The target is a YlbF family regulator from Bacillota, possibly a single domain of the full protein. Its site is a mostly helical surface of acidic, polar and nonpolar side chains, and the binder is an antibody Fv.

Target sequence: MKQLNHSLDYAKKINDYLLNLEVIKEYQKYEKIIHQDNKIIELEAKIKAYQKKIVNQKANQDENVVETIEEYQKIKNDFENHPIVVNYLYLKEEVDEILQSITSYINGQLLK

Starting binder: VH: QVQLQQSGPRLVRPSQTLSLTCAISGDSITTEFIRWSWIRQSPSRGLEWLGRTSRLSPSINKYAVSVESRITVNPDTSRNQFTLQLNSVTPEDTALYYCARAHTRPGARNLLDYWGQGTLVTVSS VL: QSALTQPASVSGSPGQSITISCTGTSSDTGAFAYVHWYQQHPDKAPKVLLYEVSKRPSGVSSRFSGSKSGNTASLTISGLQAEDQADYHCQSLKSIFRVVFGGGTKLTVL

Modelled complex:
């Protein structure tokens, strides 16, 4: 029996604990909502299209890039200020902090 | 029953670092869905949000663009407090400084429900 | 740069109703879902008056009400009383995780 399989069993126990936290359940709820909302999906697609356009304009030294960046920033602001997106991003921040605290504890123990 | 008690010097010389501490009672700095914030108030600019820290890691701190090159906000979980450091101060940094508790949950996003008593900091020679 | 515009001062007589506006200078769609109002008496820290446009915390009089239309949030104080004389601040979101306040409104009770 490989030691990797045993370590994965403990990783599963940590994952099961995390999945029962209310903050993780709320995060998963908003992740589903954000991926199903047509308006948010449209805004994300526009953001990606503008990002590609800006990269191309910079590569071609297109002087219209300044206007494109201004338009991009307006769309990015609309996305980031959307109530569902704001809720999702704040929940993601909480989840990230929980995961980071676990990693920091483990790394601290490994240093001695 | 949550109380925020501020402390720190009230007079700071130009070019020095302004340092304030906010001690928390009736709550824990590690409370989920909470961010610990600093705000200042002056007659010319009104209330000005300066920034906030997370409960555990300064890597996700957020600061106002106007001060982000000079500000640090740090949690201190062992003392249940958080600090403000503002570097290279000028007389324009003279203001009444507040600490406050901010919510991050839906329904109260960025609501500052408990404030410290305020500390008037004067930056002068 | 998003600033919230409030009138610098408003006045009214006891018993009257007054309204304080808070208008965003950038758009739009989600900004005023998170507008909060704070009351600040002289030499005191601000305290929560309304949150999320119109919600009233426990202990705040029903004389205080809030509404929103487009990019403008409104605080209405009915049955104006002497102790309502204070500064009133609106707050919203500047960008993700960043907070902005309005310039503040001084209410004078005549």
């Amino acid at each position: 029996m490989k030691q990797l399989n045993h370590s994965l069993d403990y990783a599963k126990k940590i994952n099961d604990y995390l999945l029962n936290l209310e903050v993780i359940k709320e995060y998963q709820k908003y992740e589903k909502i954000i991926h199903q909302d047509n308006k948010i999906i449209e805004l994300e697609a526009k953001i990606k299209a503008y990002q590609k356009k800006i990269v191309n304009q910079k590569a071609n030294q297109d002087e219209n890039v300044v206007e494109t960046i201004e338009e991009y920033q307006k769309i990015k602001n609309d996305f980031e200020n959307h109530p569902i997106v704001v809720n999702y991003l704040y929940l993601k921040e909480e989840v990230d902090e929980i995961l980071q605290s676990i990693t920091s504890y483990i790394n601290g123990q490994l240093l001695k | 029953q949550v109380q925020l008690q501020q402390s720190g010097p009230r007079l700071v010389r130009p070019s020095q670092t302004l340092s304030l501490t906010c001690a928390i009672s009736g709550d824990s700095i590690t409370t989920e869905f909470i961010r610990w914030s600093w705000i200042r108030q002056s007659p010319s600019r009104g209330l000005e949000w300066l920034g906030r820290t997370s409960r555990l890691s300064p890597s996700i701190n957020k600061y106002a663009v106007s001060v982000e090159s000079r500000i640090t906000v740090n949690p201190d979980t062992s003392r249940n407090q958080f600090t403000l450091q503002l570097n290279s101060v000028t007389p324009e940094d003279t203001a009444l400084y507040y600490c406050a508790r901010a919510h991050t949950r839906p329904g109260a996003r960025n609501l500052l429900d408990y404030w410290g008593q305020g500390t008037l900091v004067t930056v002068s020679s | 740069q998003s600033a919230l515009t409030q009138p610098a001062s408003v006045s009214g007589s006891p018993g009257q109703s007054i309204t304080i506006s808070c208008t965003g200078t950038s758009s739009d769609t989600g900004a005023f879902a998170y507008v909060h109002w704070y009351q600040q008496h002289p030499d005191k820290a601000p305290k929560v008056l309304l949150y999320e446009v119109s919600k009233r915390p426990s202990g705040v009089s029903s004389r205080f009400s809030g509404s929103k239309s487009g990019n403008t949030a409104s605080l209405t104080i009915s049955g104006l009383q002497a102790e309502d004389q204070a500064d009133y601040h609106c707050q919203s979101l500047k960008s993700i995780f960043r907070v902005v306040f309005g310039g503040g409104t001084k209410l004078t009770v005549l």

All structures and binding outcomes here come from computational prediction, and none is measured. Numbering runs sequentially along each chain. Binder residues are marked VH or VL, and unmarked residues belong to the target. Each variant is made from, and compared with, the best design so far, called the parent.

What happens with VH R109I, which replaces an arginine that lies against Val86, Asn87 and Tyr90 and hydrogen-bonds to Asn87?

Prediction: Predicted affinity is much higher, and this variant becomes the parent. The isoleucine touches only Tyr90, while VH Pro106 gains contact with Leu91 and VH Asn110 settles against Tyr90. A compact nonpolar group probably suits this largely hydrophobic patch better than a long charged one.

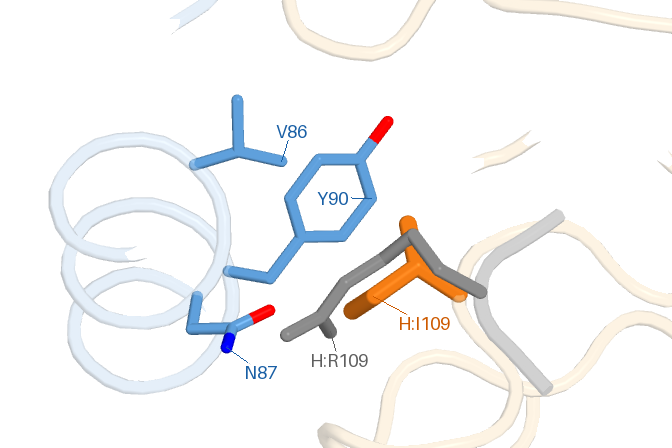
VH R109I beside Val86, Asn87 and Tyr90, with the old side chain gray, the new one orange and target residues blue. In every panel, a dashed line is a polar contact in that particular model; the text follows the consensus of the predictions, so the two can differ.

VL Ile96 rests on Val86 and Leu89. What does moving its branch point with I96L do?

Prediction: Predicted affinity is about the same, so the parent stays. Leucine keeps Leu89 and loses Val86, which suggests some tolerance for the shape of the aliphatic group.

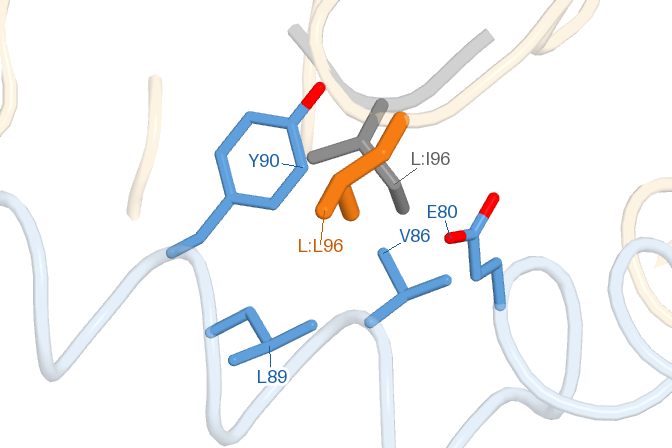
VL I96L with Glu80, Val86, Leu89 and Tyr90.

How do VH S54A, VH I60R and VL L93F fare together? In the parent, the serine grazes Glu97, the isoleucine only just reaches Glu93 and Glu97, and the leucine sits on Val86.

Prediction: The variant has higher predicted affinity, and all three edits carry forward. VH Arg60 forms a salt bridge with Glu93, lies along Asp96 and Glu97, and hydrogen-bonds to Gln100, though VH Arg35 and VH Arg52 each give up a salt bridge. The other edited positions keep their contacts. A positive charge on this acidic stretch is a plausible cause, but the edits are not separated here.

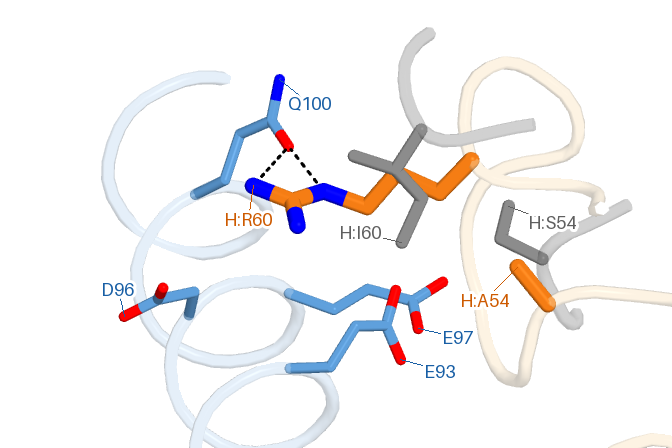
VH I60R and VH S54A with Glu93, Asp96, Glu97 and Gln100.

VH Leu56 leans on Glu97 and Ile98, and its backbone hydrogen-bonds to Glu97. What follows from L56K?

Prediction: Predicted affinity is much lower, and the edit is dropped. Lysine keeps the backbone bond but loses the packing. Even among acidic residues, this position seems to need a nonpolar side chain to cover Ile98.

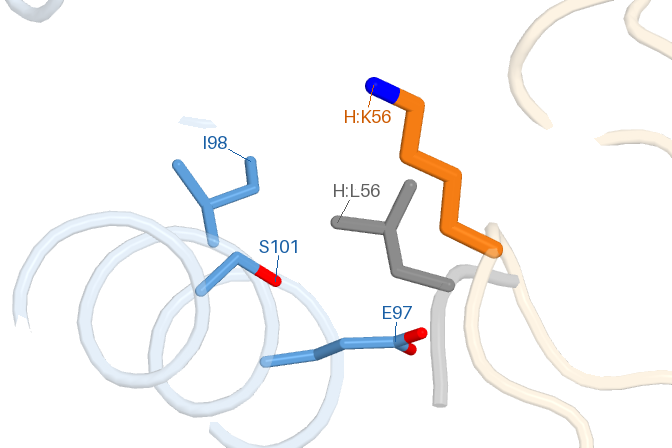
VH L56K with Glu97, Ile98 and Ser101.

What about VL F97V, where the phenylalanine spans Leu89, Tyr90 and Glu93 and its backbone hydrogen-bonds to Tyr90?

Prediction: The parent stays, because predicted affinity is lower. Valine only brushes Tyr90 and is probably too short to cover the surface that the ring does.

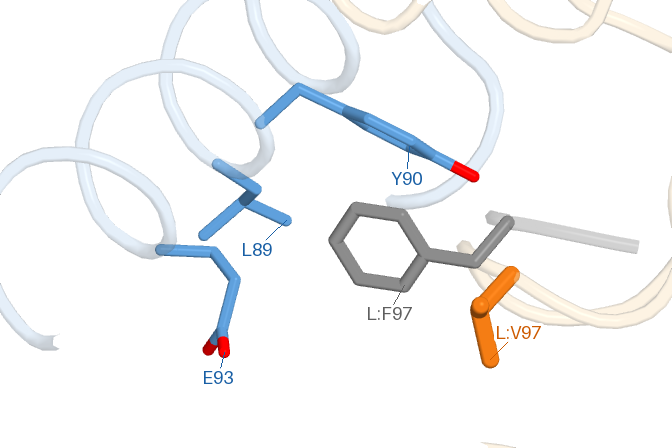
VL F97V with Leu89, Tyr90 and Glu93.

Where does combining VH R55Y, S57N and R60N lead? VH Arg55 pairs with Glu94, the backbones of VH Arg55 and VH Ser57 bond to Glu97, and VH Arg60 engages Glu93, Asp96, Glu97 and Gln100.

Prediction: It leads to lower predicted affinity, and none of the edits is kept. The tyrosine meets Ile98, VH Asn57 skims Ser101, and VH Asn60 rests on Glu97. The salt bridges and hydrogen bonds at these positions are gone. Losing positive charge opposite an acidic helix may explain the result, though no single edit can be blamed.

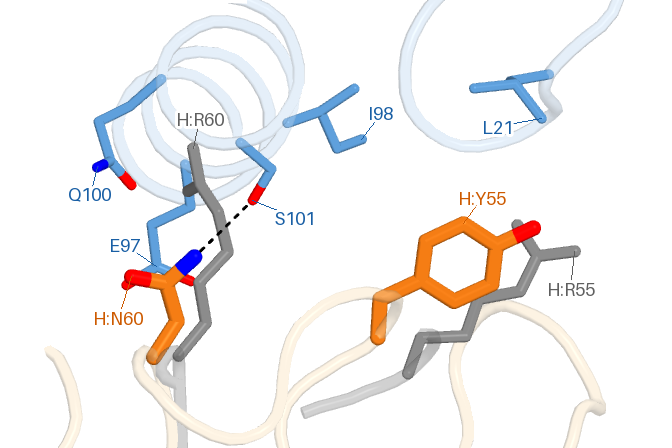
VH R60N and VH R55Y with Leu21, Glu97, Ile98, Gln100 and Ser101, the old binder overlaid on the new pose.

VH Thr104 touches Tyr90. How does T104I compare?

Prediction: Predicted affinity is essentially unchanged, and threonine stays. Isoleucine reaches Glu94 as well as Tyr90, but nonpolar contact with a charged residue may be worth little.

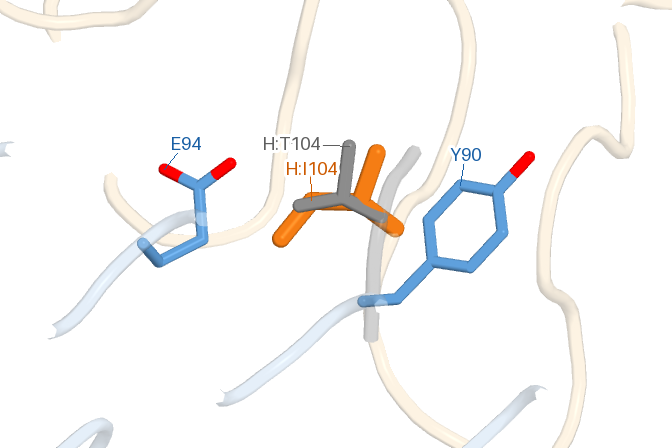
VH T104I with Tyr90 and Glu94.

What comes of VH I34R, VH R60S and VL F93Y? The isoleucine has no lasting target contact, the arginine stretches from its salt bridge with Glu93 to Gln100, and the phenylalanine lies on Val86.

Prediction: Predicted affinity comes out lower, so the parent is retained. VH Arg34 finds no stable partner, VL Tyr93 remains on Val86, and VH Ser60 scarcely reaches Glu97. Losing the long, charged side chain at VH position 60 is a likely cost, although the other edits could contribute.

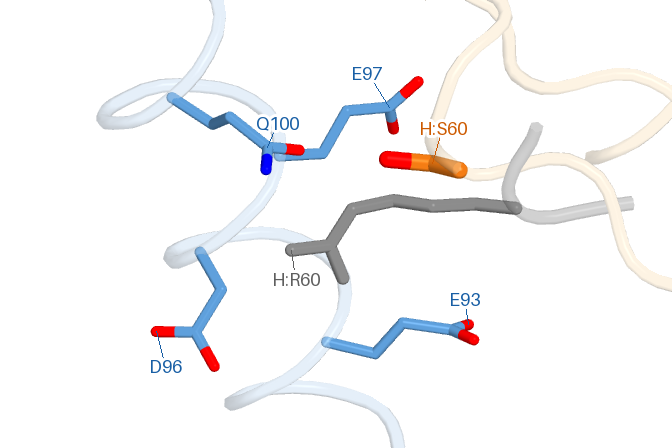
VH R60S with Glu93, Asp96, Glu97 and Gln100.

VH Arg55 lies against Glu94 in a salt bridge, with its backbone bonded to Glu97. What is the effect of R55H alone?

Prediction: Histidine gives lower predicted affinity and is not kept. The backbone bond survives, but the contacts with Glu94 disappear, as does the bond from the VH Phe33 backbone to that glutamate. Shorter and mostly neutral, histidine probably cannot hold Glu94 as arginine does.

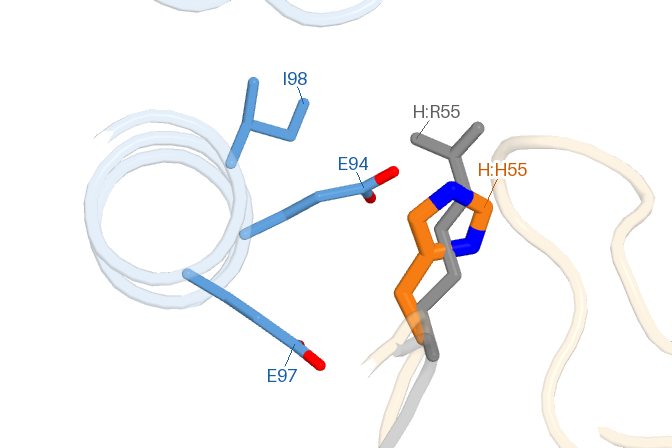
VH R55H with Glu94, Glu97 and Ile98.

VH Ala54 makes only glancing contact with Glu97. How does the design respond to A54I?

Prediction: Predicted affinity is lower, and alanine remains. Isoleucine presses against Glu93 and Glu97, while VH Arg55 loses its packing against Glu94. Nonpolar bulk may crowd these carboxylates and disturb the neighbouring arginine.

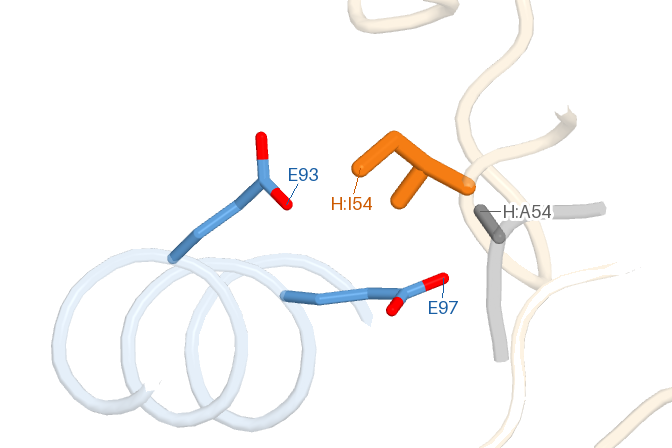
VH A54I with Glu93 and Glu97.

What does VL S26T do, at a serine with no persistent target contact?

Prediction: Predicted affinity holds level, and the parent is unchanged. Threonine also makes no lasting contact, as expected for a position outside the interface.

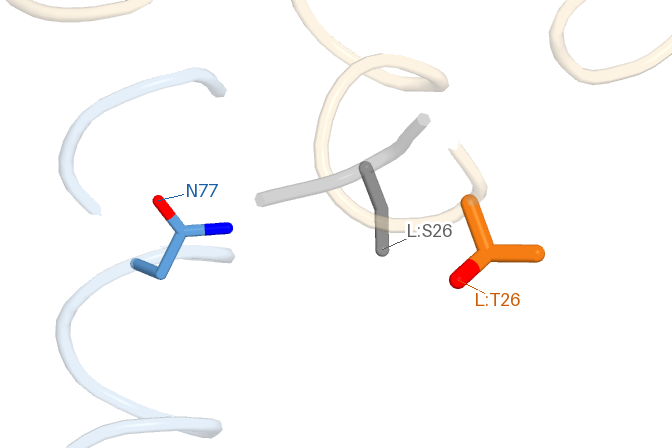
VL S26T with Asn77.

Suppose VH R35K, VH I109H and VL F97Y come together. The arginine forms salt bridges with Glu93 and Glu94, the isoleucine touches Tyr90, and the phenylalanine covers Leu89, Tyr90 and Glu93. What results?

Prediction: The combination has lower predicted affinity and is set aside. Lysine pairs only with Glu94, histidine touches Tyr90 and hydrogen-bonds to Asn87, and the new tyrosine hardly meets Tyr90. The lost aromatic packing echoes VL F97V, but the missing salt bridge or the more polar residue at VH position 109 could also matter.

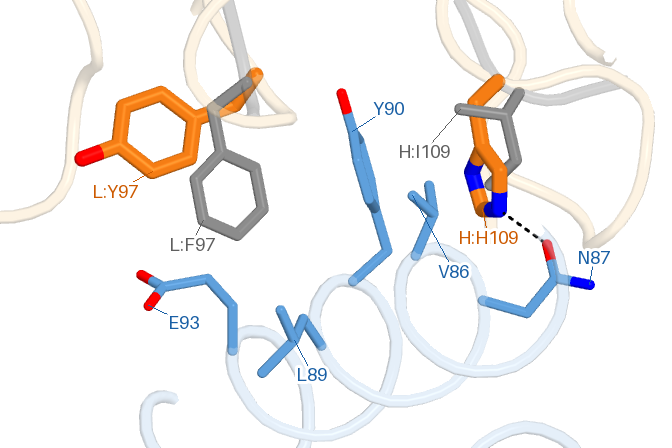
VH I109H and VL F97Y with Val86, Asn87, Leu89, Tyr90 and Glu93.

VL Phe93 sits on Val86. What happens when F93L returns it to the starting residue?

Prediction: Predicted affinity is higher, making this the new parent. Leucine now lies against Tyr90, VL Thr29 hydrogen-bonds to Asp78, and VH Arg52 takes over the Glu93 salt bridge from VH Arg60. The smaller side chain may let VL settle more comfortably. The earlier gain that included VL L93F therefore appears to belong to VH S54A and VH I60R, individually or together.

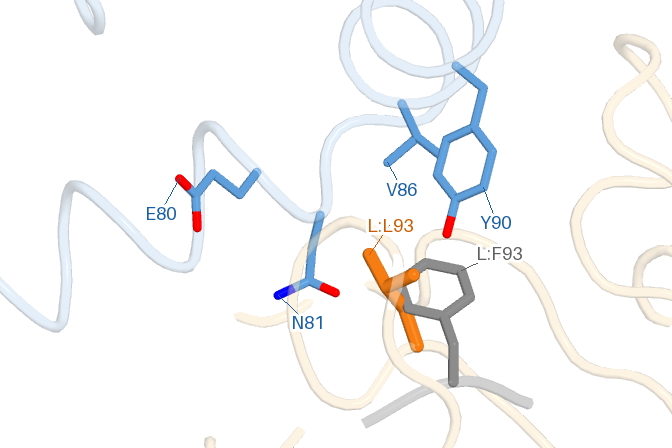
VL F93L with Glu80, Asn81, Val86 and Tyr90.

How do VL A31V, L93S and F97L fare as a set? The alanine grazes Asn81, the leucine touches Tyr90, and the phenylalanine lies across Leu89, Tyr90 and Glu93.

Prediction: Predicted affinity is far lower, and the parent stands. Valine and serine each just brush Asn81, while VL Leu97 holds Tyr90 but misses Leu89 and Glu93. Thinning the hydrophobic cover at VL positions 93 and 97 together is a likely cause, with each edit's share unknown.

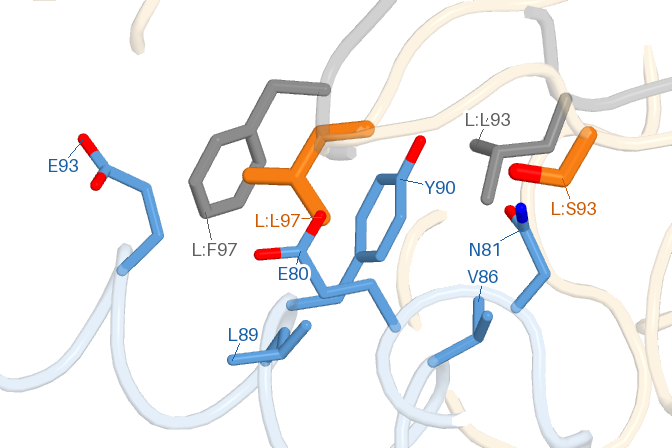
VL F97L and VL L93S with Glu80, Asn81, Val86, Leu89, Tyr90 and Glu93.

VH Pro106 sits among Tyr30, Asn87 and Leu91. What does P106Q bring?

Prediction: It brings lower predicted affinity, so proline is kept. Glutamine hydrogen-bonds to Tyr30 and still touches Asn87, but leaves Leu91. The new bond probably does not repay the loss of proline's nonpolar fit and its restraint on the loop.

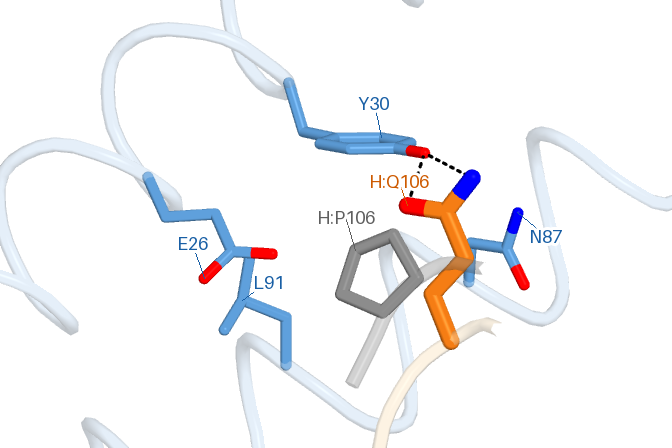
VH P106Q with Glu26, Tyr30, Asn87 and Leu91.

VH Phe33 contacts Glu22, Val23, Glu26 and Leu91, and its backbone bonds to Glu94. How does F33H compare?

Prediction: Predicted affinity is about equal, and the parent stays. Histidine retains only a faint contact with Glu94, so the contacts do not explain why the outcome changes so little.

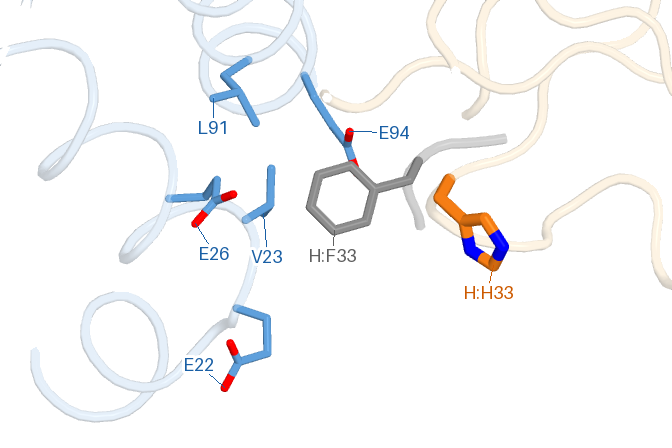
VH F33H with Glu22, Val23, Glu26, Leu91 and Glu94.

The best design overall is the parent produced by VL F93L. It differs from the start by VH S54A, I60R and R109I, and has much higher predicted affinity and a confidently modelled interface.

Final binder: VH: QVQLQQSGPRLVRPSQTLSLTCAISGDSITTEFIRWSWIRQSPSRGLEWLGRTARLSPSRNKYAVSVESRITVNPDTSRNQFTLQLNSVTPEDTALYYCARAHTRPGAINLLDYWGQGTLVTVSS VL: QSALTQPASVSGSPGQSITISCTGTSSDTGAFAYVHWYQQHPDKAPKVLLYEVSKRPSGVSSRFSGSKSGNTASLTISGLQAEDQADYHCQSLKSIFRVVFGGGTKLTVL

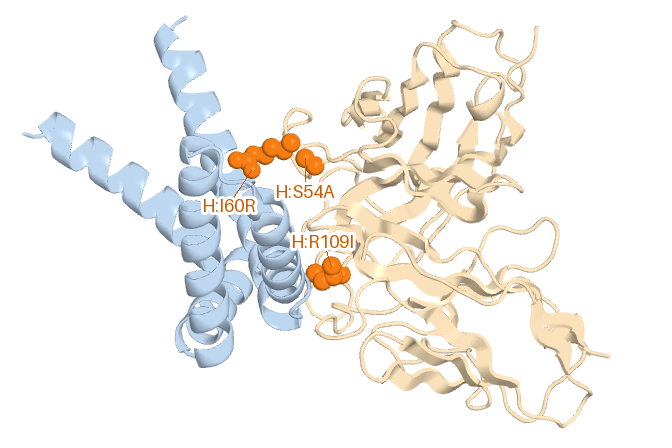
The whole final complex, with the target pale blue, the binder pale orange and the side chains that differ from the start as orange spheres.

What, then, does this target want from a binder? Over Val86, Leu89, Tyr90 and Leu91, the predictions favor well-fitted nonpolar side chains: isoleucine at VH position 109, proline at VH position 106, phenylalanine at VL position 97 and leucine at VL position 93. Along the acidic stretch from Glu93 to Glu97, they favor arginine. The evidence is most direct for VH Arg55, while VH Arg35 and VH Arg60 are supported by combined edits and VH Arg52 only by its modelled salt bridge. Within that charged region, VH position 54 does best small, and VH Leu56 supplies nonpolar contact with Ile98 as the loop's backbone holds Glu97.

The predictions tolerate the substitutions tried at VH positions 33 and 104 and VL positions 26 and 96. They disfavor positive charge at VH positions 56 and 109, bulk at VH position 54, glutamine in place of VH Pro106, a smaller side chain at VL position 97, and the loss of arginines facing the acidic helix.